Side-chain replacements in a minibinder against an S1 motif protein

The target was an S1 motif domain-containing protein from Actinomycetes, possibly a single domain of it.

Target sequence: MPNPALNERELAYLRTLRRGQRITGRVIEIADFGVTFVDIGGFTAMINIPELSWRRIDHPADVVAVGQEVTAEILDVDVERGRVPLSLKALQEDPLIDLRQRIGRTVTGPVTKVVPIGAFVRIEDVKNGFEGLVPRSELADRDVRHGDVLTVEIIRVDVTRRRIELALPTRRA

Starting binder: MSKIDWLIDYVKEYLDQDSEDYKIFIDLLNRLKNSSKETILIFLEFKLERADWDLLFRPDDEELKEFREIVKELLEDFKKKFG

The predicted pose of the binder on its target:
Amino acid sequence: MPNPALNERELAYLRTLRRGQRITGRVIEIADFGVTFVDIGGFTAMINIPELSWRRIDHPADVVAVGQEVTAEILDVDVERGRVPLSLKALQEDPLIDLRQRIGRTVTGPVTKVVPIGAFVRIEDVKNGFEGLVPRSELADRDVRHGDVLTVEIIRVDVTRRRIELALPTRRA
Amino acid sequence: MSKIDWLIDYVKEYLDQDSEDYKIFIDLLNRLKNSSKETILIFLEFKLERADWDLLFRPDDEELKEFREIVKELLEDFKKKFG
């Protein structure tokens, strides 16, 4: 845990840091609830799971390890709470951008969840791959279940909202 | 009056006890039994941020939306009660 009671040395150090600054540190702990703590030079900063990767991960150990040196972007310097949140993903390319190049293509993947408004389908053949939604209107009277394999067309990729819209392919030659 | 016991009772009232979210949530709460209020707040803020993040990958998942709302209300009620 970051020390919420900052001494004068820590306050002086924090004043040298800026939002957007690139900084290198060493992972010193991965807490049970999934926050990664990083020593950045005598102050302990933190990385929440959403900032470790552009892709969904289940646990920080999927992408970092205790003792590992990491380079991250400073998201904020919160003197009041004694927190310096960091981001690894800010220094990485967003893979959704590449996915836009596949709009109009078909992919085959499993249904990962059925909800009233449609079915989520995994469209990448990797662990924790991106998923898109096939709307109920596209499914019509199909009885689609978790684990069913569908061939779908990628029709829209909204990078800002991180939404991938899918449709069933039109019948064609 | 244990802060964690209060949280466990809250989670039991609002989450489906057969769900993975319930089981994971209860397990993590039990690991925090000797933790400060500040650590518990960070945990609850993390759970909310994680739920918001999961919704980015499945934005129309109504079960996940409900879970996210329960966590948000829990955080707000925890702050009100333990201040």

All structures and binding outcomes were computed predictions, not laboratory measurements.

Round 1 tested I42V/F57L. The variant's predicted grip was looser than the starting design's. Binder I42 had rested against target R83, and F57 against target R55 and R56. The variant could not be placed reliably on the target, so neither replacement could be singled out.

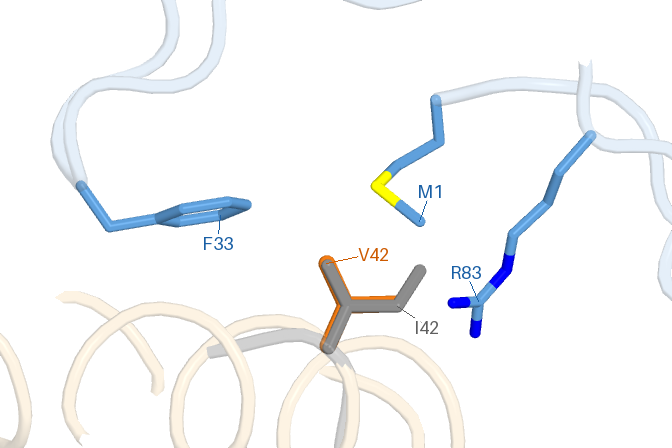
I42V, overlaid on the earlier pose near target M1, F33 and R83, with the old side chain gray, the new one orange and target residues blue. Each close-up shows one of several predicted models, with close polar atoms joined by dashes; only those that persist from model to model count as bonds in the text.

Round 2 scored I42F. Predicted verdict: neutral. The ring kept target R83 and also reached P2, F33, V35 and M46. This wider contact brought no evident benefit, and the starting binder remained the working design.

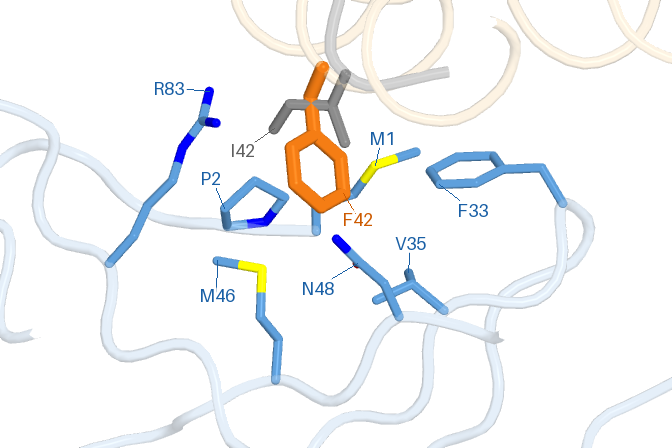
I42F near target P2, F33, V35, M46 and R83.

In round 3, with F43Y/P59A in place, the binder was predicted to underperform the working design. Binder F43 had lain against target F33, and loop residue P59 against target R163. An added hydroxyl or a loosened loop might have been responsible, but there was no dependable pose to inspect.

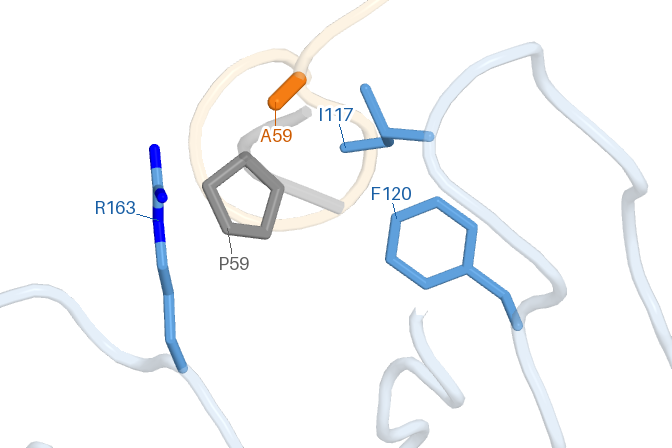
P59A near target I117, F120 and R163.

Round 4 tried E49K/D61L, and the modelled grip was looser. Binder E49 had hydrogen-bonded to target N48, and D61 had formed a salt bridge with target K113. The new pose was uncertain, but removing two acids plausibly suited this basic part of the target poorly.

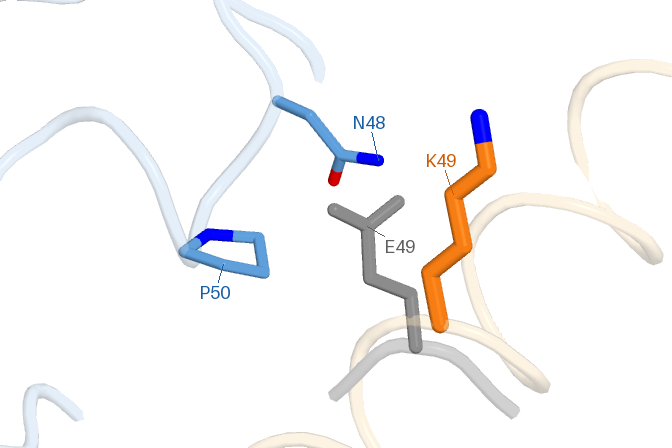
E49K near target N48 and P50.

Round 5 scored F57E/R58K. Computed verdict: loss. Binder F57 had covered target R55 and R56, while R58 had touched target F120 and paired with E131. Lysine kept the charge without arginine's flat end group, though with no trustworthy pose the cause stayed open.

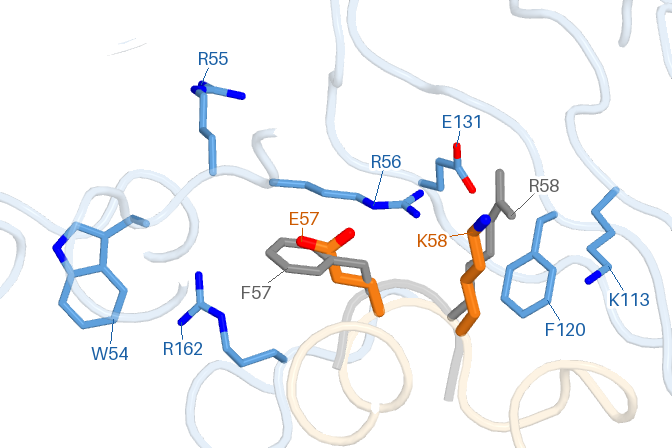
F57E/R58K, overlaid on the earlier pose near target R55, R56, F120 and E131.

In round 6, with F57I alone, the binder was predicted to fall short of the working design, and its placement was again unreliable. Isoleucine, which branches close to the helix backbone, may have been a poor substitute for the ring against target R55 and R56.

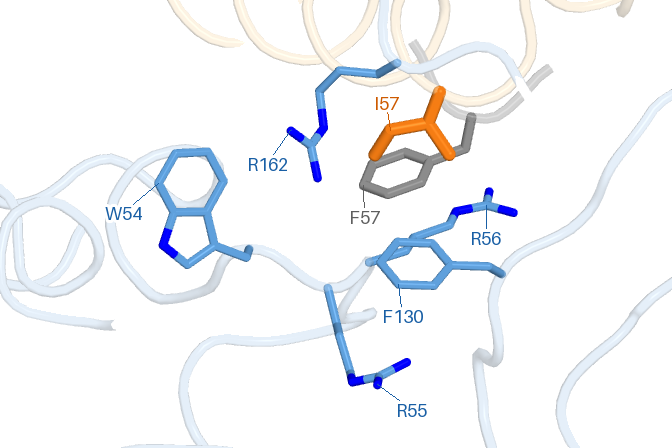
F57I, overlaid on the earlier pose near target R55, R56 and R162.

Round 7 tested R50Q/F57L. The predicted grip was tighter, and this became the working design. Binder R50 had hydrogen-bonded to the backbone of target I57 but sat close to the like charge of target R56. Neutral Q50 instead hydrogen-bonded to target N48 and the F33 backbone, and touched I49 and P50. Binder L57 lay against target R56 and R162. Relief of repulsion and the new hydrogen bonds were plausible causes, although neither replacement was tested alone.

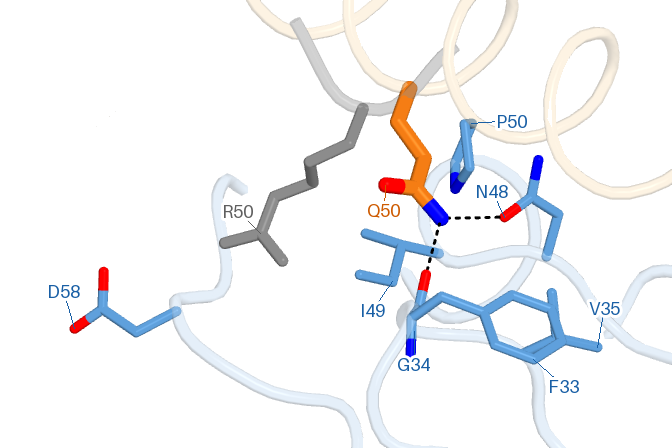
R50Q near target F33, N48, I49 and P50.

Round 8 scored D54Y. Predicted verdict: gain, and it was kept. Binder D54, on the third helix, had formed a salt bridge with target R56. Tyrosine lay against that arginine and hydrogen-bonded to the backbone of target I57, the partner given up in round 7. Ring contact plus a backbone bond apparently outweighed the charge pair.

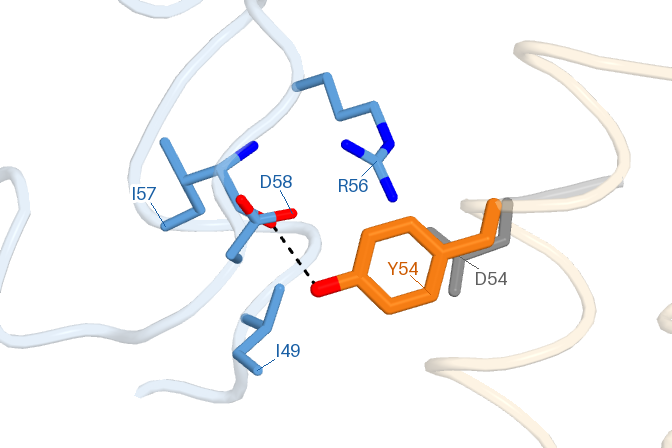
D54Y near target R56 and I57.

In round 9, with F46M/L56F in place, the binder was predicted to outperform the working design, and both were carried forward. Binder M46 retained target V35 and N48, including a backbone hydrogen bond, but lost the old ring's contacts with target F33 and M46. Binder F56 met target R161 and R162, as leucine had. Flexible methionine may have fitted more easily, or the ring may have suited the arginines; the two effects were not separated.

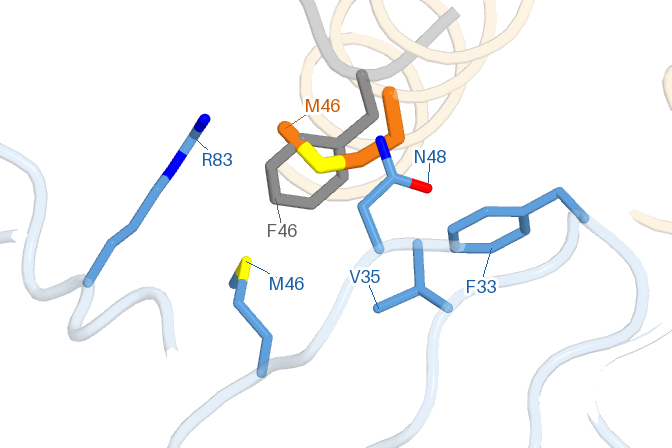
F46M near target F33, V35, M46 and N48.

Round 10 returned to I42F. The modelled grip was tighter, and the replacement was adopted. Binder I42 had by then touched only target F33, whereas phenylalanine spread across P2, F33, V35, F37, M46 and R83. The same replacement had been neutral in round 2, so context mattered. Perhaps the slimmer side chain at binder position 46, one helical turn away, had left room for the ring.

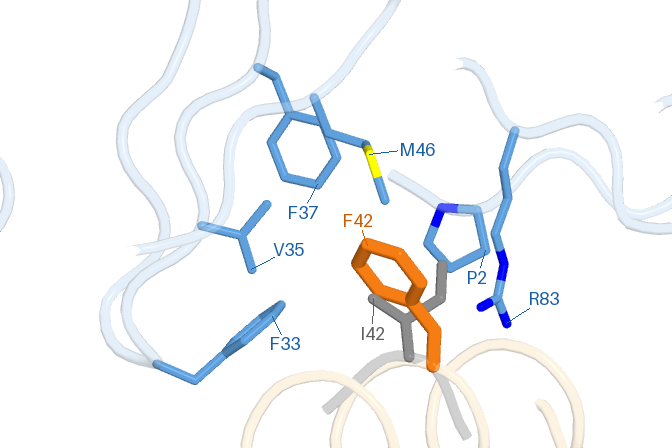
I42F near target P2, F33, V35, F37, M46 and R83.

Round 11 scored F42Y/D61E. Computed verdict: loss. Binder Y42 no longer reached target P2, V35 or F37, while E61 preserved the salt bridge with target K113. This suggested that a hydroxyl was unwelcome in the hydrophobic patch, though the longer acid could also have contributed.

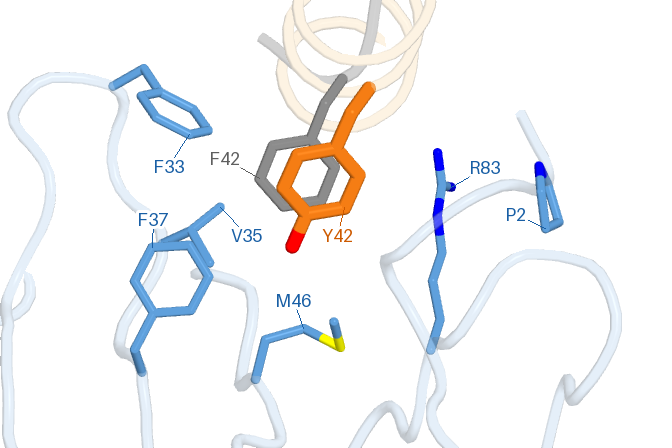
F42Y near target P2, F33, V35, F37, M46 and R83.

In round 12, with T39D/D60G/I70V in place, the binder was predicted to beat the working design, and all three were kept. Binder position 39 lost a glancing contact with target M1, and position 70 had no lasting target contact before or after. Loop residue D60 had leaned on target I117; glycine only brushed V115, P116 and I117, while binder P59 gained target F120. Glycine may have let the loop settle, but the contacts did not clearly explain the gain.

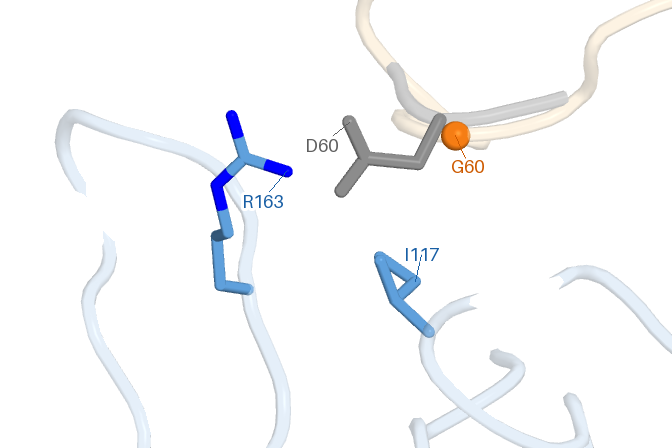
D60G near target I117 and R163.

Round 13 tested Q50Y. The predicted grip was far looser. Tyrosine still touched target I49 but lost glutamine's hydrogen bonds to target N48 and the F33 backbone. Binder M46, L57 and P59 also lost contacts, suggesting that the bulky ring disturbed the fit well beyond its own site.

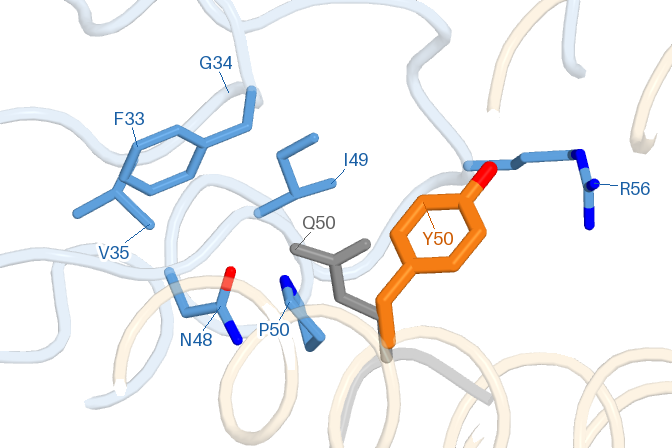
Q50Y near target F33, N48 and I49.

Round 14 scored L28F/E45K. Predicted verdict: loss. On the binder's second helix, F28 kept target F33 but lost D32. K45 gave up glutamate's salt bridges with target R81 and R83, and binder F42 slipped off target F33 and V35, although binder D39 now paired with R83. Reversing the charge beside two arginines was the likelier cause, but was not isolated.

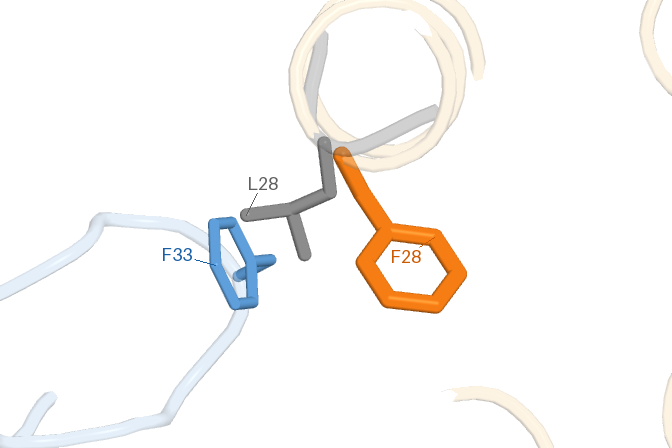
L28F near target F33, with the old binder overlaid on the new pose.

In round 15, with F56I in place, the binder was predicted to roughly match the working design, so F56 stayed. Isoleucine held target R162 but lost R161, and binder E63 lost its salt bridge with target K113. A ring at position 56 therefore seemed dispensable.

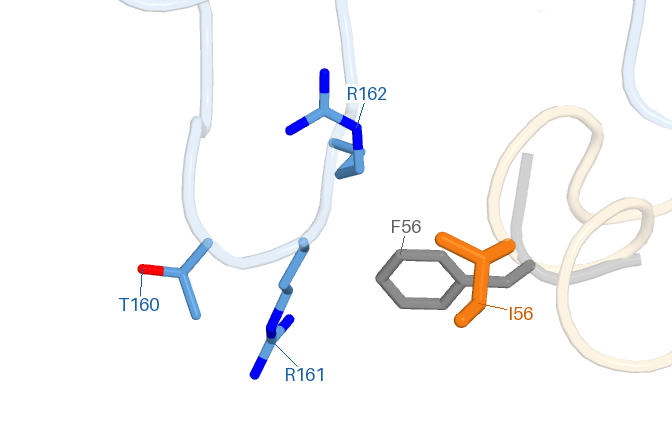
F56I near target R161 and R162.

Round 16 tested L7V/F43M. The modelled grip was tighter, and both were kept. Binder position 7, on the first helix, made no lasting target contact either way, and M43 lay against target F33 as phenylalanine had. The contacts left this gain unexplained.

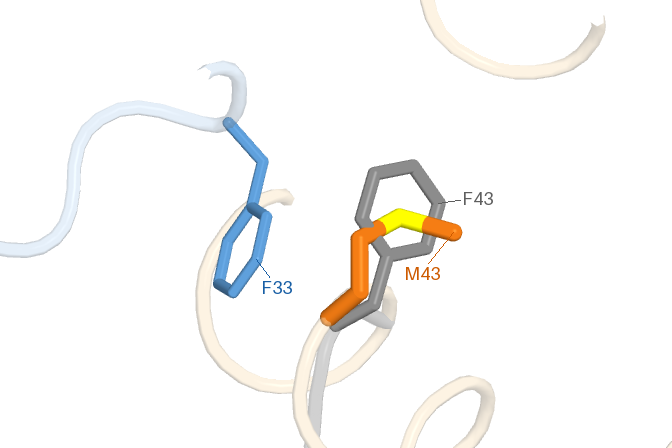
F43M near target F33.

The round 16 variant was the best overall, with a confidently modelled interface and a predicted ranking far above the start. It carried L7V/T39D/I42F/F43M/F46M/R50Q/D54Y/L56F/F57L/D60G/I70V.

Final binder: MSKIDWVIDYVKEYLDQDSEDYKIFIDLLNRLKNSSKEDILFMLEMKLEQADWYLFLRPGDEELKEFREVVKELLEDFKKKFG

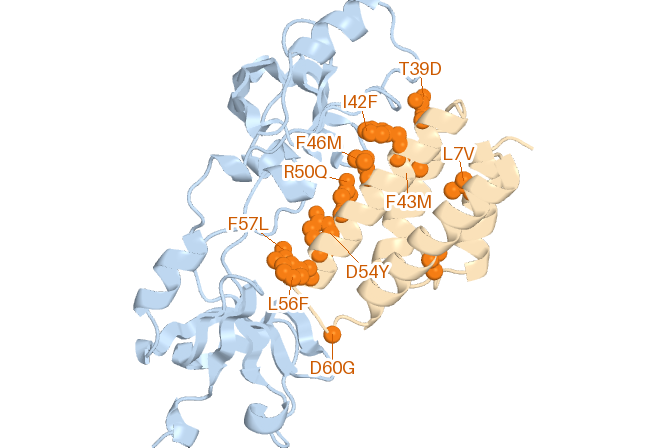
The final complex, with the target pale blue, the binder pale orange and side chains that differ from the start as orange spheres.

The predictions favored a binder whose third helix covered the hydrophobic patch around target F33, V35, F37 and M46, using phenylalanine at 42 with methionines at 43 and 46. At binder position 50 they favored glutamine, able to hydrogen-bond to target N48 and the F33 backbone. At 54 they favored tyrosine, lying against target R56 and bonding to the I57 backbone. Binder W53, F56 and L57 supplied nonpolar contact around target R162, with isoleucine also tolerated at 56. Charge pairs flanked this core: binder R31 with target D32, E45 with R83, R58 with E131, and D61 and E63 with K113.

The predictions went most strongly against tyrosine at binder position 50, and also against isoleucine at 57 in the starting design. Tyrosine at 42 and lysine in place of the acids at 45 or 49 looked unfavorable too, though each was tested only alongside another replacement.